# Side-chain swaps in a minibinder against PTS sugar transporter subunit IIA

The target is PTS sugar transporter subunit IIA from Betaproteobacteria.

Target sequence: MAECAQREEDSMTNDIAQIASWLQPQDIVFDADVRDRSHALEFAAATICGARGLDPAPVFRALWRREQTGSTALGEGFAIPHACIGGIAQPTTLFIRTRHAIAFDAPDGKPVSQLLAIMVPEGGARDDHLQLLALVGRLFSDRPFRAQLDGAPDAAAAADAFRAGIARVVSALGT

Starting binder sequence: QDFLEDVEKMIEKMAKTENEEAKEYAENILILYEAFKDDEDQKEKLKKKIEKARKVAKERFGIDLP

Co-folded model of the target and the binder:
């Protein structure tokens, strides 16, 4: 009984720590030359799939279909396009800063220049998926994270911003 | 306080439906809620988004939300 409670806490901590490890500098693209929302999603699909030997067409279609349910923009220039896709064993992320801000039907009416694309495995538990999205929402609410990310001059600095922001969110959950 | 509780109930109800589009719409609401629930300057925008979400849920998915 005590071991089960210990392992449950360790599993949640490991999931959060794994999210931070997903955003290495190679998972971060600066100065992306995309012209609109559909091109941004196509770019994200091509980038994720090219790195993994996957076909980008079904991934783009999943991201686009998901976007049509309702915009994934949060406001303040940030969007979190996400979808369930086949061919992956664990959640996969890509951060993109665009060369020019693009229209994304954001709730504040502002164009988007920063995207965190999140792909999750088909057949995964929905509760795990919801916890991941909730964590991303909490991360976006962290003002120091957004300031550090906005000021990041390159992929290594952006990766540091994600690591530091996730650590703060995890610490707040533990208090 | 009642507003945040109503949003949580809304998310739970939509997440339990068999309609995949409704579940996806609930995900959008969850992310916005988590991002802005403690931001007083953004609370009015969140309330307007939630009122629209209640309408969309009824009209598109046939779900009555609190």
């Amino acid at each position: 009984m005590a071991e089960c409670a210990q392992r449950e806490e360790d599993s949640m901590t490991n999931d959060i720590a794994q999210i931070a490890s997903w955003l290495q500098p190679q998972d971060i693209v600066f100065d992306a030359d995309v012209r609109d929302r559909s091109h941004a999603l196509e770019f994200a699909a091509a980038t994720i799939c090219g790195a993994r030997g996957l076909d980008p067409a079904p991934v783009f279609r999943a991201l686009w279909r998901r976007e049509q349910t309702g915009s994934t923009a949060l406001g303040e220039g940030f969007a979190i396009p996400h979808a369930c896709i086949g061919g992956i064993a664990q959640p996969t992320t890509l951060f993109i800063r665009t060369r020019h801000a693009i229209a994304f039907d954001a709730p504040d009416g502002k164009p988007v220049s920063q995207l965190l694309a999140i792909m999750v495995p088909e057949g995964g538990a929905r509760d795990d998926h919801l916890q991941l999205l909730a964590l991303v929402g909490r991360l976006f609410s962290d003002r120091p994270f957004r300031a550090q990310l906005d000021g990041a001059p390159d992929a290594a600095a952006a990766a540091d911003a994600f690591r530091a922001g996730i650590a703060r969110v995890v610490s707040a959950l533990g208090t | 306080q009642d507003f945040l509780e109503d949003v949580e109930k809304m998310i739970e109800k939509m997440a339990k439906t068999e309609n995949e589009e409704a579940k996806e719409y609930a995900e959008n609401i969850l992310i916005l809620y988590e991002a802005f629930k403690d931001d007083e300057d953004q609370k009015e925008k969140l309330k307007k988004k939630i009122e629209k979400a209640r309408k969309v849920a009824k009209e598109r998915f046939g779900i009555d939300l609190p």

Every structure and binding outcome here comes from computation, not from laboratory measurement.

1. The model suggests that Y25F leaves affinity for the target lower than before. Y25, on the binder's second helix, only grazes target T69, whereas phenylalanine rests against it. The swap removes a hydroxyl and keeps the ring, and the closer contact does not explain the decline. The starting design remains the running best.

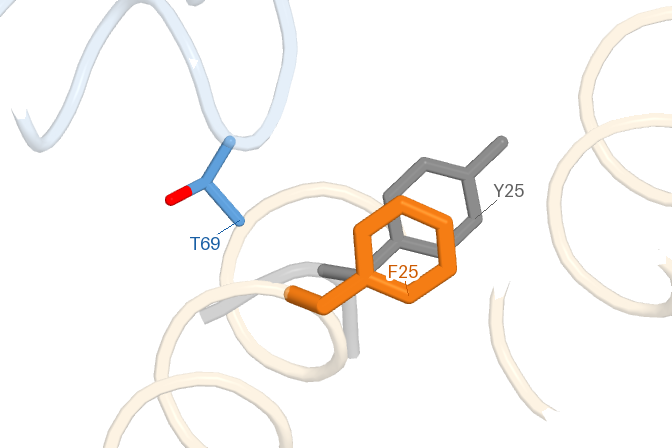
Y25F beside target T69, with the old side chain in gray, the new one in orange and the target in blue. Throughout, dashed lines are the polar contacts of just the one model drawn; the description keeps to bonds found in a majority of the models.

2. For binding to the target, E34Q+D39R is predicted to be detrimental. On binder helix 2, Q34 still lies against target A134, G137 and R138, but the salt bridge to R138 becomes a hydrogen bond. In the following loop, D39 pairs with target R143, whereas arginine brings a like charge near it. R39 bridges to target E76 instead, and binder Q42 loses its hydrogen bond there. This basic patch seems to prefer acidic partners, and the mutant is dropped.

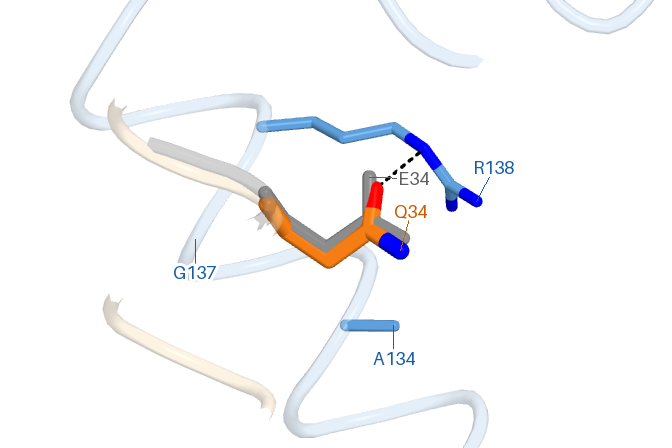
E34Q with target A134, G137 and R138.

3. With E20R+E24D installed, the design is expected to prove an inferior binder. On helix 2 of the running best, E20 forms a salt bridge with target R126, while E24 pairs with target R65 and hydrogen-bonds to R66 and T69. The mutant cannot be placed reliably, so its contacts are unknown. Charge reversal at 20 or shorter reach at 24 could be responsible, and neither swap is kept.

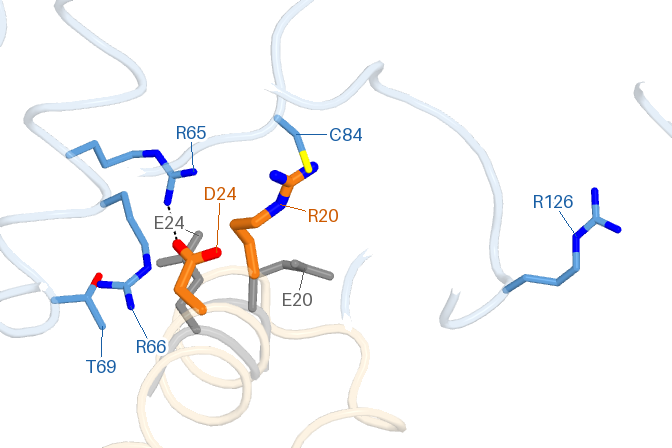
E20R+E24D with target R65, R66, T69, C84 and R126.

4. Going by the prediction, E24Q+F36N+R60D probably leaves the binder holding the target far less tightly. The swaps remove the charge facing target R65, the helix 2 ring lying on target L74, and the helix 3 arginine that hydrogen-bonds to the backbone of target T69. No dependable bound arrangement emerges, and the blame cannot be divided among them. The starting design stays.

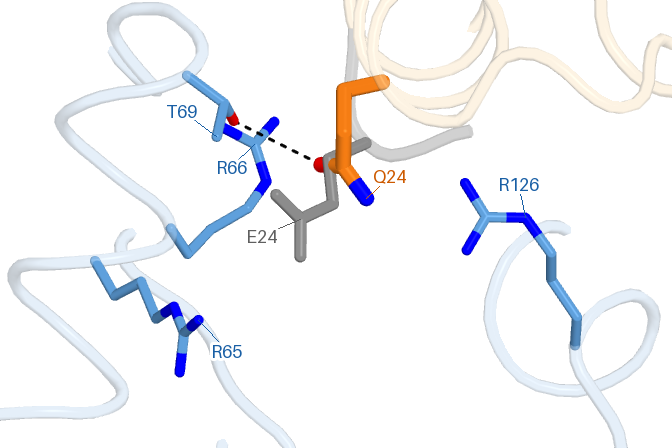
E24Q with target R65, R66, T69 and R126.

5. A15L+F36Y is likely an improvement in modelled binding. On binder helix 1, alanine hardly reaches target L130, but the longer leucine nestles against it. On helix 2, where F36 lies on target L74, tyrosine hydrogen-bonds to that residue's backbone and meets target F140. Added hydrophobic contact and a ring with a polar tip may each help, though neither is tested alone. This mutant becomes the running best.

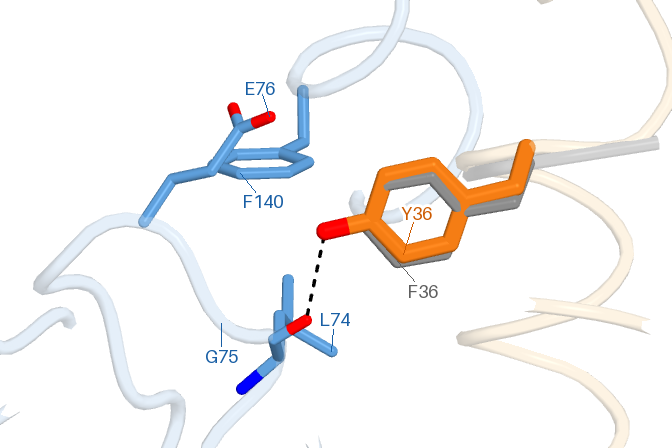
F36Y with target L74, G75, E76 and F140.

6. The model suggests that D6I+T17S+K47R raises affinity above that of the running best. These binder positions lie in helix 1, the loop after it and helix 3, and none keeps a steady hold on the target before or after. Elsewhere, binder Y25 settles on target T69, and binder K45 meets target G75 and forms a salt bridge with E76. Binder K37 no longer sits near the like charge of target R138, while binder K49 leaves target P107. The benefit appears indirect, and all three swaps are carried forward.

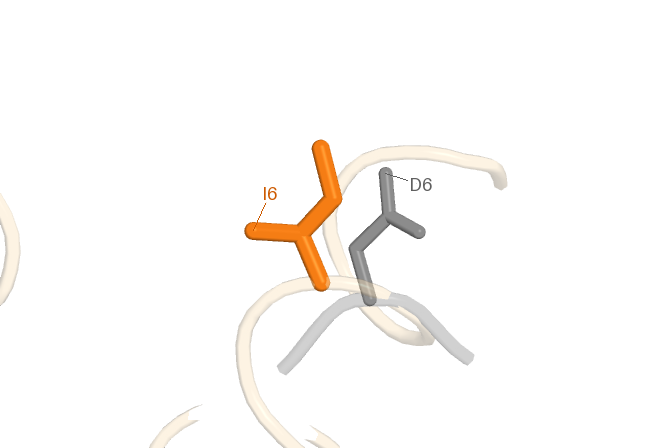
D6I, with no target residue near enough to draw.

7. For binding to the target, L30M+D39E is computed to be strongly detrimental. On binder helix 2, methionine extends leucine's contact with target L130 to L133 and A134, and in the loop E39 keeps the salt bridge to target R143. These local contacts do not explain the drop. Farther off, binder Y25, K45 and K52 lose touch with target T69, G75 and D105, respectively, so the longer side chains may disturb the overall fit. The mutant is discarded.

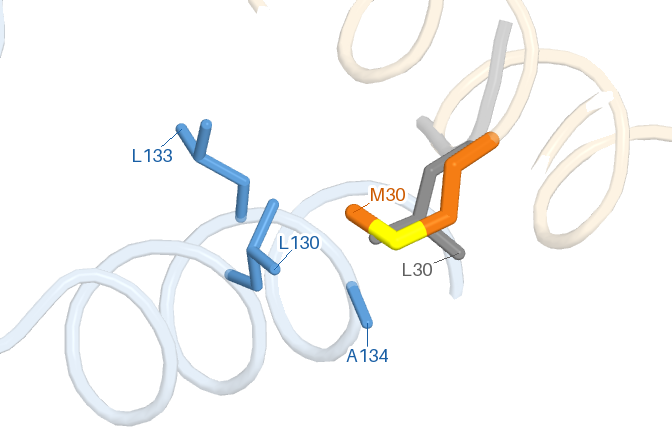
L30M with target L130, L133 and A134.

8. With E24I+L30T+Y36V installed, the design is predicted to be a weaker binder. All three swaps lie on helix 2. I24 still touches target R66 and T69 but gives up glutamate's hydrogen bonds and its salt bridge to target R65. T30 contacts target L130 and A134, while the small V36 loses tyrosine's hold on target L74 and F140. Binder L15 also leaves target L130, and binder N28 loses its hydrogen bond to target R66. Lost polar bonds and lost aromatic bulk may both matter. The running best stands.

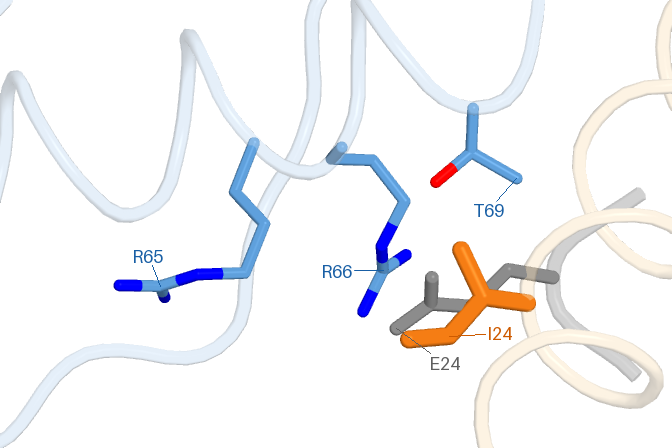
E24I with target R65, R66 and T69.

9. Probably, I31V+K49R+R60N leaves the modelled binding about as tight as before. On binder helix 2, valine keeps isoleucine's contacts with target L74 and L133 and adds I80, suggesting that either branched hydrophobic residue fits. On helix 3, position 49 only brushes the target around S71 with either side chain, and N60 gives up arginine's marginal contact with target Q68 and T69. The swaps are not kept.

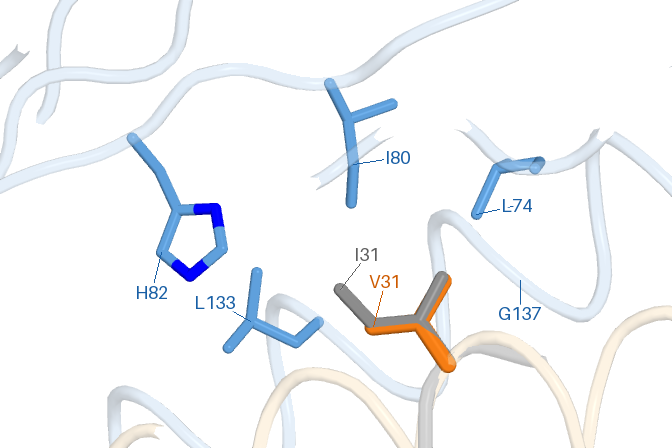
I31V with target L74, I80, H82, L133 and G137.

10. K45M is likely a step forward in predicted affinity. On binder helix 3, lysine lies along target G75, E76, P107 and D108, with a salt bridge to E76. Methionine keeps only P107 and D108, and binder K52 loses its bridge to target D105. In return, binder Y36 hydrogen-bonds to target E76, and binder E27 to target H82. An uncharged chain may suit the proline surface while freeing E76 for the tyrosine. This mutant becomes the running best.

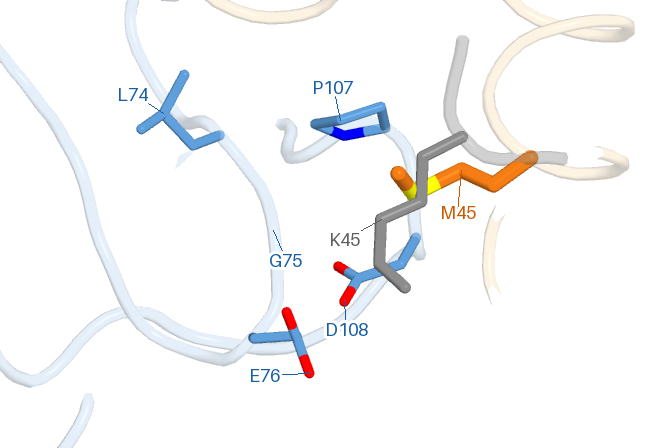
K45M with target L74, G75, E76, P107 and D108.

11. The model suggests that E27N+I31H leaves affinity far lower than before. In the middle of binder helix 2, E27 forms salt bridges with target R66 and R126 and a hydrogen bond with H82, while I31 sits against target L74 and L133. The mutant has no trustworthy placement. Plausibly, the short, neutral asparagine cannot satisfy the arginines, or histidine is too polar for the leucines. Both swaps are rejected.

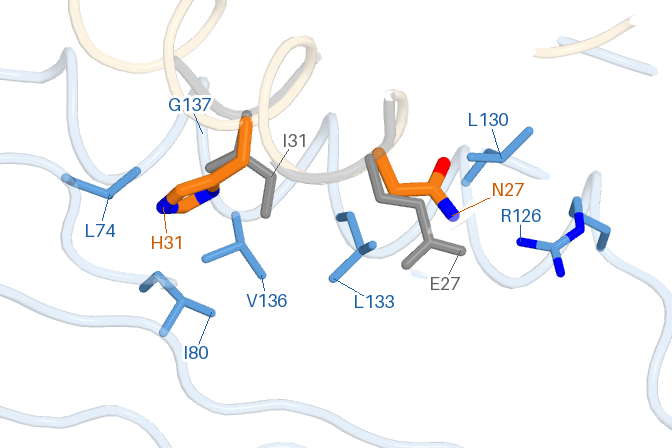
E27N+I31H laid onto the earlier design's pose, with target residues including L74, I80, R126, L130 and L133.

12. For binding to the target, K9E+K23R is predicted to be roughly neutral. Position 9, on binder helix 1, has no lasting target contact either way. On helix 2, R23 leans on target R126 as lysine does, so the like charges remain neighbors. Binder E20 loses its salt bridge to R126 and binder E27 its hydrogen bond to target H82, at no evident net cost. The running best is unchanged.

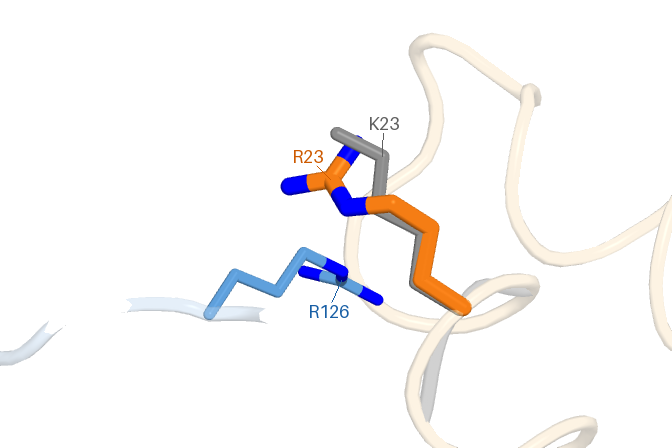
K23R beside target R126.

13. With D64T installed, the design is expected to be an essentially equivalent binder. This loop position near the binder's C-terminus does not steadily engage the target as aspartate or threonine, which may be why its charge matters little. The swap is left out.

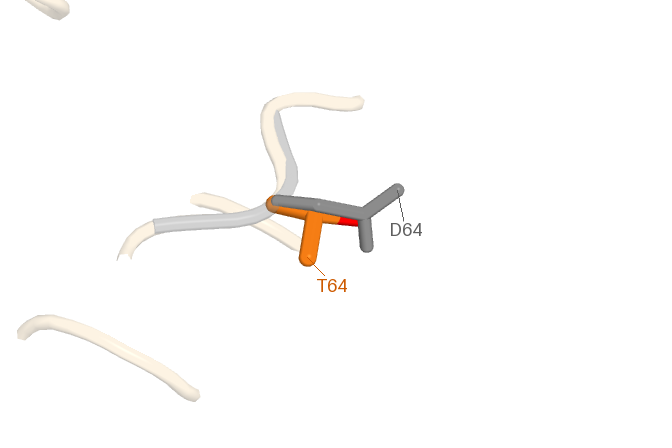
D64T, with no target residue within drawing range.

14. By the model's estimate, L15Y probably leaves the binder gripping the target less tightly. From binder helix 1, tyrosine keeps leucine's contact with target L130 and reaches R126, hydrogen-bonding to its backbone. Binder Y36 and K49 also gain packing against target L74 and P107, respectively. However, the hydrogen bonds from binder E27 to target H82 and from Y36 to target E76 disappear, and binder M45 leaves target D108. The bulky ring may gain its contacts at the expense of the wider fit, and leucine stays.

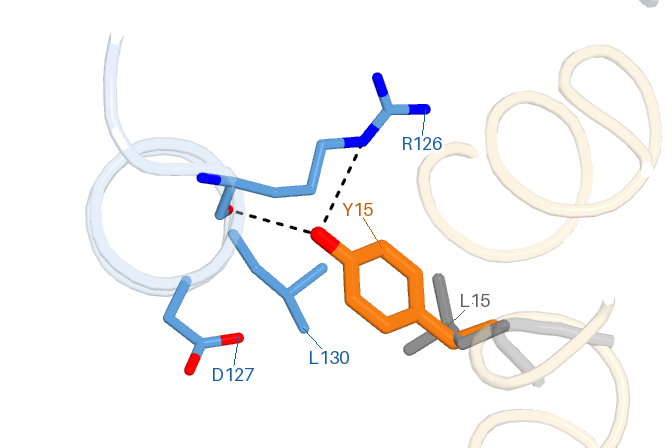
L15Y with target R126, D127 and L130.

15. K16N is likely a wash for computed affinity. Although it follows L15 on binder helix 1, position 16 makes no persistent target contact as lysine or asparagine, so the interface presumably has little to gain or lose. The swap is not adopted.

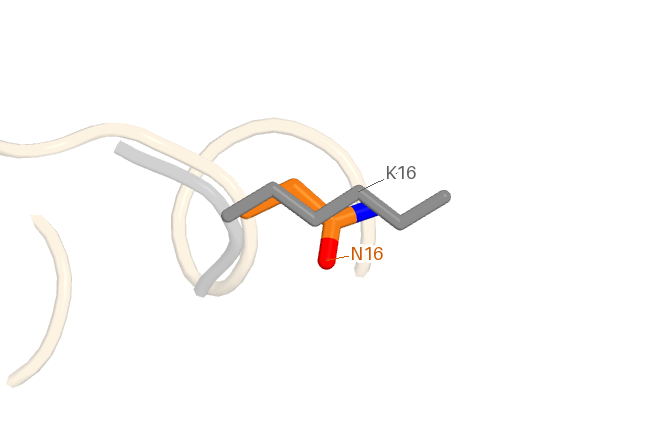
K16N, with no target residue close enough to show.

The overall best is mutant 10, which carries D6I+A15L+T17S+F36Y+K45M+K47R. It is predicted to bind far better than the starting design, and its interface is modelled with confidence.

Final binder sequence: QDFLEIVEKMIEKMLKSENEEAKEYAENILILYEAYKDDEDQKEMLRKKIEKARKVAKERFGIDLP

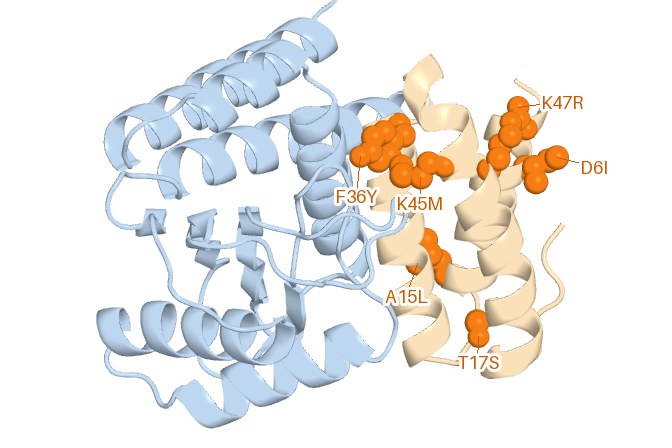
The whole final complex, with the target in pale blue, the binder in pale orange and side chains that differ from the start as orange spheres.

Against this target, the predictions favor a binder whose second helix carries most of the interface and offers acids to the target's arginines. Binder E24 faces target R65, E27 faces R66 and R126, and E34 faces R138, flanked by binder E20 on target R126 and the binder's loop residue D39 on target R143. Binder N28 adds hydrogen bonds to target R66, G70 and S71. Target L74, L130 and L133 appear to want aliphatic partners, with leucine at binder position 30 and isoleucine or valine at 31.

Around that core, the predictions favor leucine at binder position 15 against target L130, tyrosine at 36 among target L74, E76 and F140, and methionine at 45 against target P107 and D108. Of these gains, only methionine's is isolated by a single swap.

The predictions disfavor tyrosine at binder position 15 and phenylalanine at 25. With less certainty, because the swaps come in groups, they also discourage neutralizing, reversing or resizing the interface acids, replacing L30, putting histidine at 31 and removing the ring at 36. They reward the fit of the whole interface, since a side chain can gain contacts while the design as a whole loses ground.